Side-chain requirements of a minibinder against a Thermomonosporaceae ATP-binding protein

The site on this ATP-binding protein from Thermomonosporaceae posed a mixed chemical problem. A hydrophobic helical face lay beside a strand with available backbone hydrogen-bonding groups, and arginines and glutamates bordered both. A partner had to cover the nonpolar surface while accommodating charges of either sign. All structures and binding outcomes described here were computed, and none was measured.

Target sequence: MGVKAANSGELHMACLAAGTVPGMVRALVEFRLVEWGLAKVADNVLLICGELVTNAVQIARDREIRVRFTREAGAVVLAVWDPSDQMPVVSPVAELTLDDVVPDARALDDGYDDGTGGWGLPLVQALSSECGVRKTEPSGKWVWAAVAC

Starting 93-residue minibinder: EIVKYDVSSIEEFIEKIKEYIKDVTGKDVDLELKEYDEDSEDFDEDEVLKLSVSDGSIKDVNIASFTDEDGNENYALSFETDDGKPYYAIAYV

In the starting model, the binder's fourth strand paired with the target through backbone hydrogen bonds from S65 to target A14 and from T67 to target H12. Binder F66, Y88 and I90 lay against a surface that included target M24, L28 and F31, while loop residues between binder Y36 and V48 reached toward the target's sheet. Each round mutated the reference, meaning the best design so far.

Round 1. I63V+E69D, compared with the reference, was predicted to reduce affinity for the target. Binder position 63 only grazed target C15 with either side chain. In the loop following that strand, D69 gained a salt bridge to target R32 but remained near the like-charged target E35 and lacked the backbone hydrogen bond that E69 had made to target G9. That loss may have outweighed the new ion pair, although the two mutations were not separated.

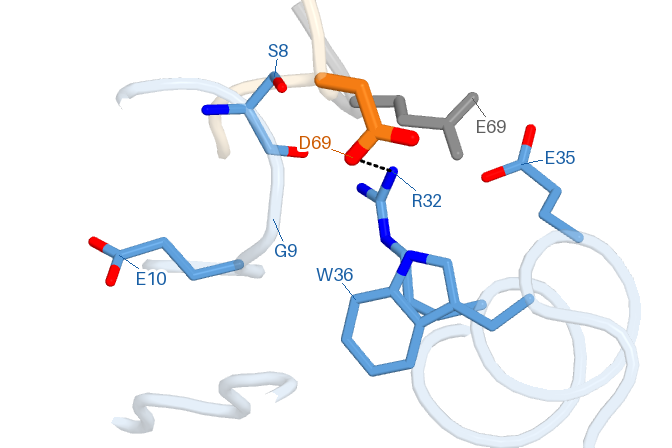
E69D near target G9, R32 and E35, with the old side chain in gray, the new one in orange and target residues in blue. Throughout, dashed lines are the polar contacts of just the one model drawn; some don't hold up in repeat predictions, and the text doesn't count them.

Round 2. The loop mutation E38G strengthened predicted binding. E38 had formed a salt bridge with target R63, whereas glycine made no persistent contact, so the contacts did not explain the gain. Glycine's backbone freedom, or one fewer charge in a very acidic loop, may have helped. E38G was carried forward.

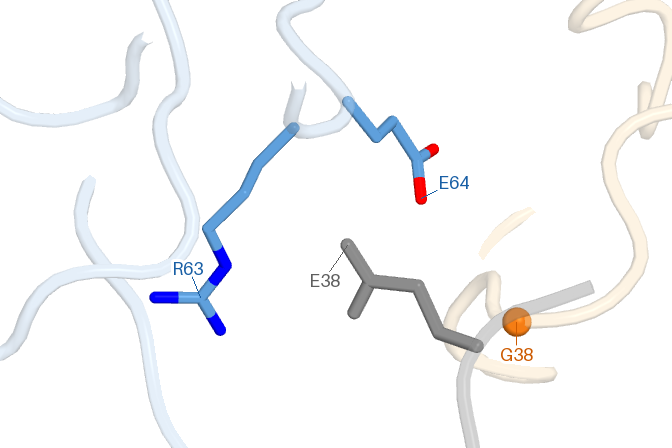
E38G beside target R63 and E64.

Round 3. With D68E+S78L, the computed affinity was lowered relative to the reference. On the binder's fourth strand, E68 turned a marginal contact with target R32 into a salt bridge but also approached target E35. On the fifth, L78 lay against target T20 and M24, giving up serine's hydrogen bond to T20. Binder T67 also lost its hydrogen bond to the target E10 backbone. The added contacts seemingly failed to repay these polar losses, though neither mutation could be blamed alone.

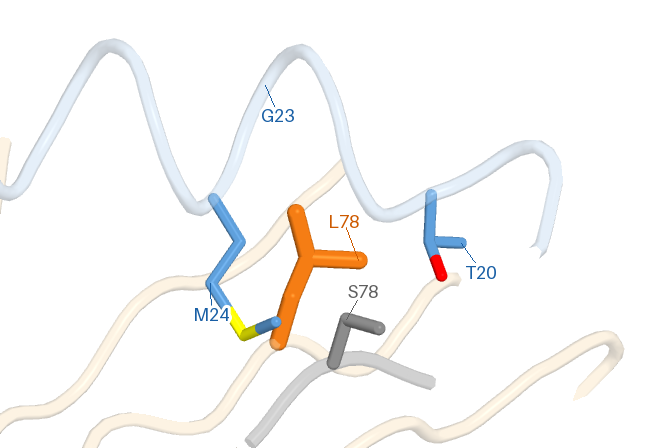
S78L beside target T20, G23 and M24.

Round 4. F43Y left the modelled interaction essentially undisturbed. In the reference, this loop phenylalanine rested against target R66, W81 and W142, while tyrosine found no lasting contact. The aromatic packing therefore appeared dispensable, and the reference was retained.

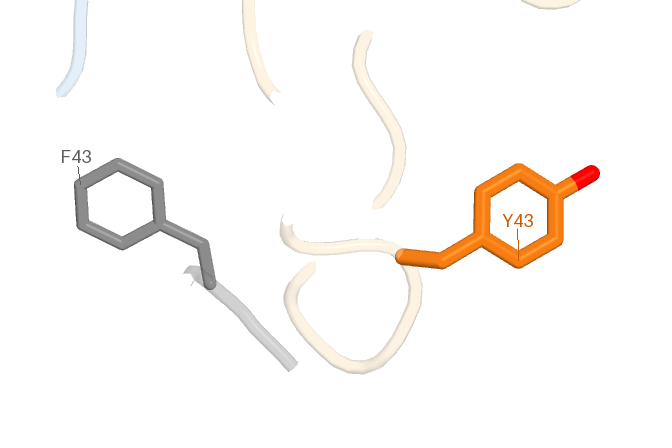
F43Y, with the old binder laid onto the new pose and no target residue near enough to be drawn.

Round 5. Y36H+I63V was expected to leave affinity about intact. Histidine took over the loop tyrosine's contact with target L16, suggesting that a smaller ring sufficed, and binder V63 only brushed target A14 and C15. Neither was kept. The tolerance of I63V here pointed tentatively to E69D as the liability in round 1.

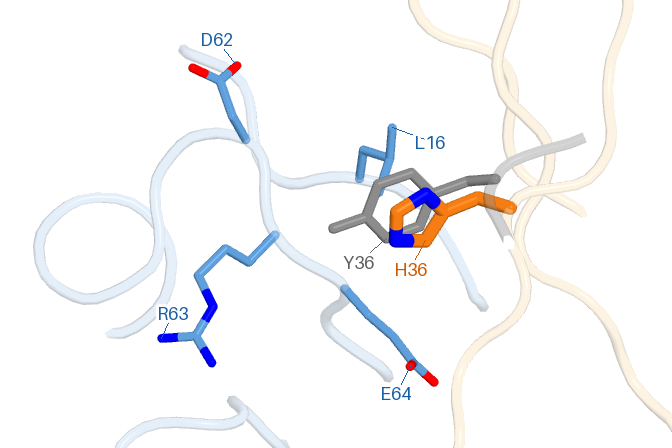
Y36H near target L16, R63 and E64.

Round 6. D42S+V48H made predicted binding much weaker. Both lay in binder loops, where D42 had merely skimmed target E137 and S42 made no stable contact. V48 had fitted against target C15, L16 and E64; histidine hydrogen-bonded to target E64 and R66 but abandoned C15 and L16. Binder T67 also lost hydrogen bonds to the target E10 and H12 backbone. A larger polar ring at this nonpolar spot was the likelier cause, though it was not tested alone.

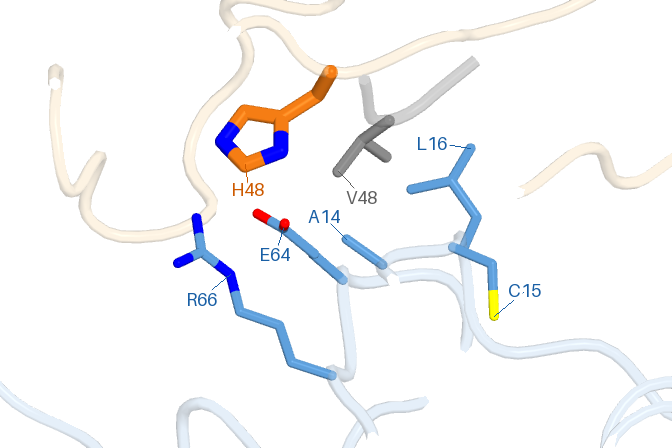
V48H among target C15, L16, E64 and R66.

Round 7. N62F was predicted to reduce affinity sharply. On the binder's fourth strand, N62 had hydrogen-bonded to the backbone of target L16 and contacted target A18. The mutant could not be placed on the target reliably, so its contacts were unknown. Phenylalanine cannot supply that side-chain hydrogen bond and may also have been too bulky.

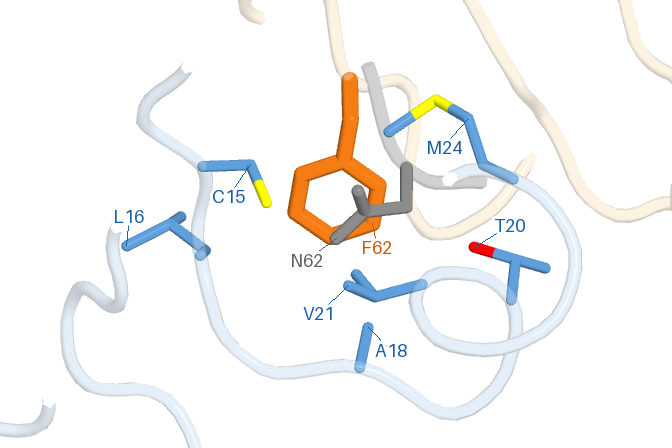
N62F near target L16, A18 and T20.

Round 8. The strand mutation A64W greatly weakened modelled binding, and again no trustworthy arrangement of the complex emerged. The alanine methyl group had sat against target M13 and C15, immediately beside the paired backbones. An indole probably could not fit there without forcing the strands apart.

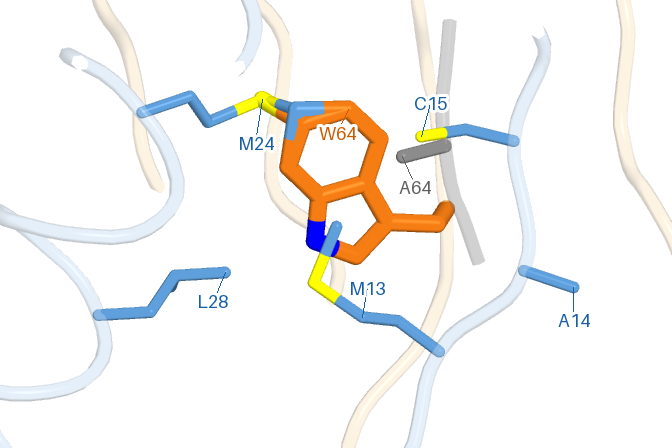
A64W near target M13, C15 and M24.

Round 9. With E80K, the computed affinity was neither clearly raised nor lowered. On the binder's fifth strand, lysine lay against target T20, which glutamate had scarcely reached. Binder D60 also gained a backbone hydrogen bond to T20 and a salt bridge to target R61. Position 80 seemed to tolerate either charge, and the reference stood.

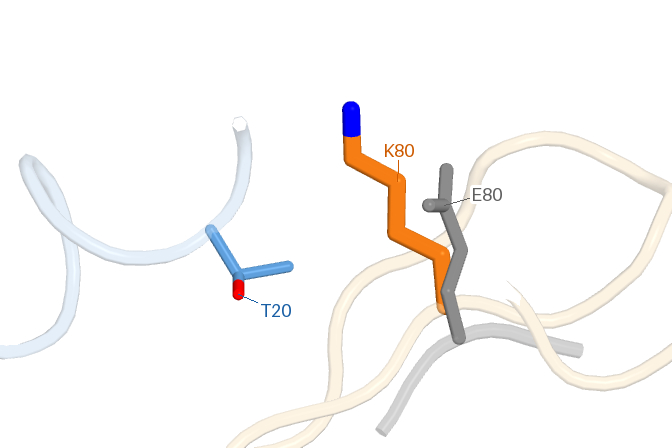
E80K beside target T20.

Round 10. The predicted interaction was largely undisturbed by A76G. Removing this methyl group from the binder's fifth strand reduced its packing against target M24 to a glancing contact. The methyl apparently contributed little, but its removal offered no advantage and was not adopted.

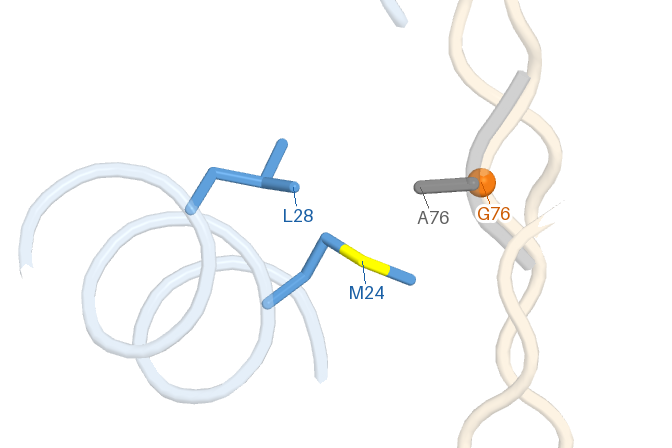
A76G near target M24 and L28.

Round 11. D46L was expected to raise affinity for the target. In the reference, this loop aspartate hardly reached target R66. Leucine packed against target H12 and M13 and made a backbone hydrogen bond to R66, while binder E45 gained contact with H12 and a salt bridge to target R68. Exchanging a poorly engaged carboxylate for a hydrophobic group plausibly seated the loop against the sheet. D46L joined E38G in the reference.

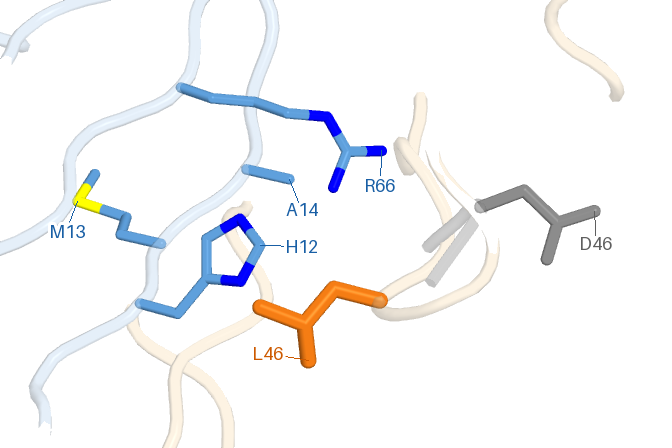
D46L near target H12, M13 and R66, with the old binder laid onto the new pose.

Round 12. F43L made no appreciable difference to predicted binding. Leucine preserved the contacts with target R66 and W81, lost W142, and added a backbone hydrogen bond to target R68. Binder S40 gained a hydrogen bond to R66, whereas binder E45 lost its contacts with H12, R66 and R68. The loop seemed to exchange comparable interactions, and F43 was kept.

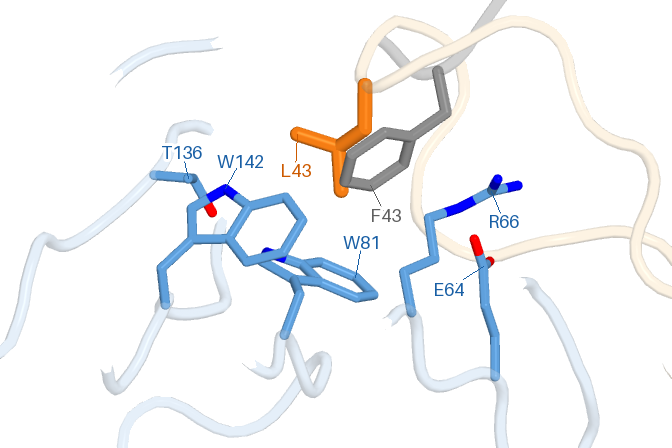
F43L near target R66, W81 and W142.

Round 13. D42E, compared with the reference, was predicted to preserve affinity. The longer loop side chain replaced a faint contact with target E137 by packing against target T136. This peripheral contact appeared to be worth little, and the reference was unchanged.

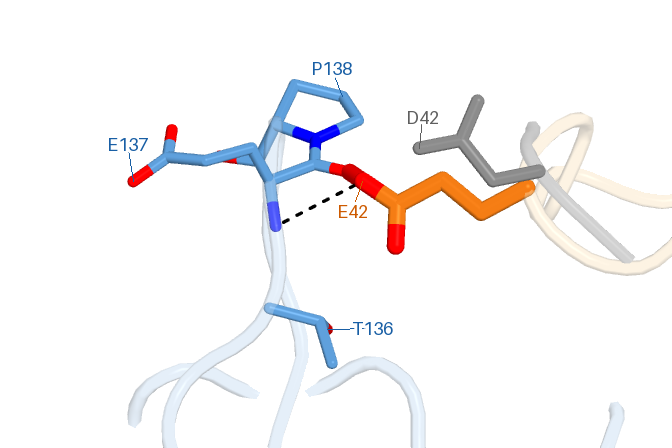
D42E beside target T136, E137 and P138.

Round 14. The combined strand and loop mutations N62S+E69I strengthened computed binding. Serine retained the hydrogen bond to the target L16 backbone while releasing target A18. I69 packed against target R32 and E35, removing a like-charge pairing with E35 at the cost of the backbone bond to target G9, which thus appeared nonessential. Binder D60 also engaged target T20 and R61, as it had without benefit in round 9. Relief of repulsion was a plausible contributor, but credit belonged to the pair, and both mutations were carried forward.

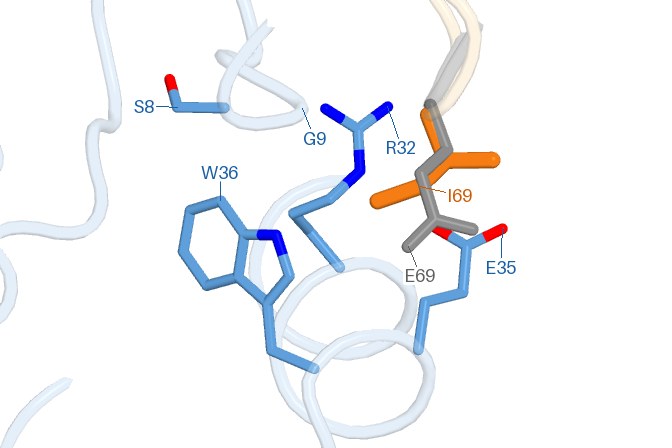
E69I near target G9, R32 and E35.

Round 15. With D39G+D42E, modelled affinity was neither raised nor lowered to any clear extent. In the current reference, binder D39 formed a salt bridge to target R63 and a backbone hydrogen bond to target E64, whose charge it shared; glycine scarcely met E64. Binder D42 now engaged target R66 and R68, contacts that E42 traded for target T136. Reduced repulsion may have offset the losses, or these exposed ion pairs may have mattered little. Neither mutation was retained.

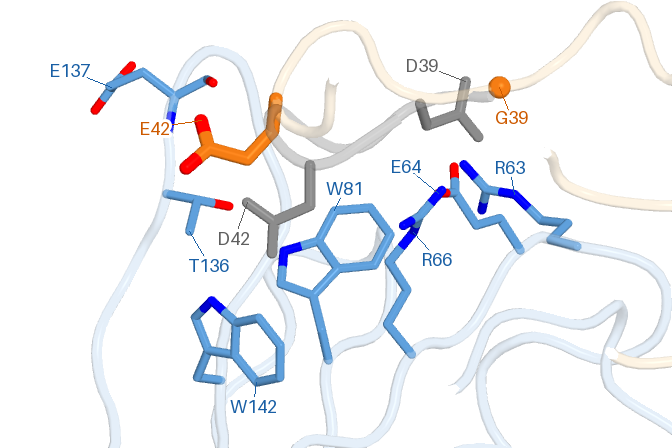
D39G+D42E near target R63, E64, R66 and T136.

Round 16. S40E+I69S left the predicted interaction much as it was. Binder E40 still contacted target W81 but lost serine's hydrogen bonds to target E64 and R66. In the other loop, S69 kept the packing on target R32 and hydrogen-bonded to target E35. This suggested that position 69 needed neutrality more than hydrophobicity, although the mutations could have compensated for each other. The reference remained.

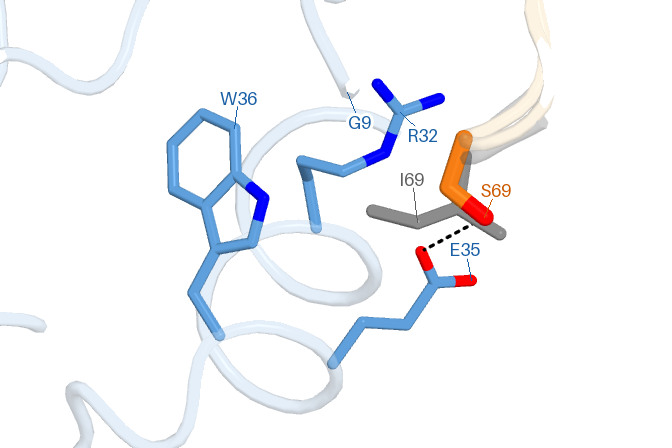
I69S near target R32, E35 and W36.

Round 17. S40E+S62D was expected to lower affinity for the target. Binder E40 lost serine's contacts with target E64, R66 and W81 and only grazed target P138. D62 hydrogen-bonded to target T20 instead of the L16 backbone, and binder D60 lost its bonds to target T20 and R61. Because S40E had been tolerated in round 16, S62D was the likelier cause, perhaps because a carboxylate cannot donate a hydrogen bond and would repel the nearby D60.

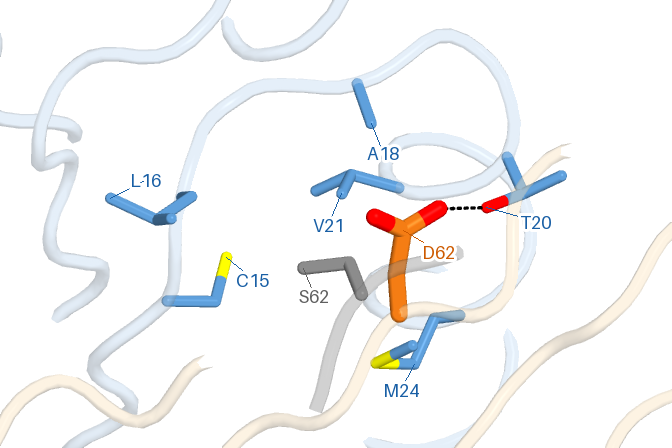
S62D near target L16, A18 and T20.

The best design was that of round 14, carrying E38G+D46L+N62S+E69I. Its interface was modelled with confidence, and its predicted binding far surpassed that of the starting design.

Final sequence: EIVKYDVSSIEEFIEKIKEYIKDVTGKDVDLELKEYDGDSEDFDELEVLKLSVSDGSIKDVSIASFTDIDGNENYALSFETDDGKPYYAIAYV

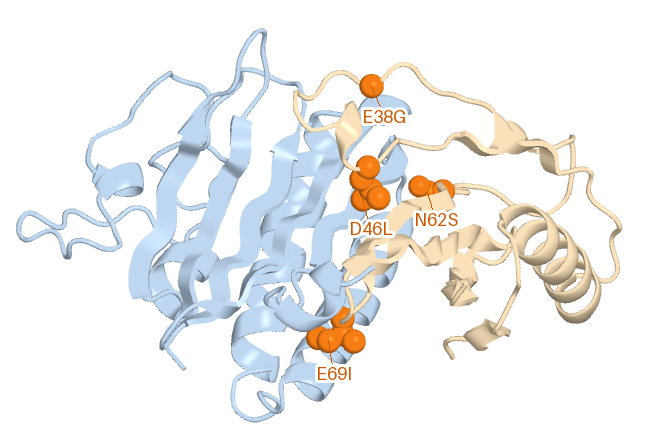
The whole final complex, with the target in pale blue, the binder in pale orange and side chains that differ from the start as orange spheres.

Overall, the predictions favored a binder whose S65 and T67 paired with the target strand at A14 and H12. Beside this pairing, they favored a small residue at binder position 64 and a compact, neutral hydrogen-bond donor at 62 for the target L16 backbone. Binder F66, Y88 and I90 covered the hydrophobic helical face, although they were never varied. The better-scoring loops placed leucine at 46 against target H12 and M13, valine at 48 against target C15 and L16, glycine at 38, and an uncharged residue at 69 beside target E35.

The predictions disfavored large aromatics at binder positions 62 and 64. Less certainly, since they came from paired mutations, they disfavored histidine at 48, acids at 62 and 69, and giving up the hydrogen bond from binder S78 to target T20. Binder positions 42, 43, 76 and 80 tolerated the single substitutions tried, and added salt bridges at the rim were no dependable route to higher predicted affinity.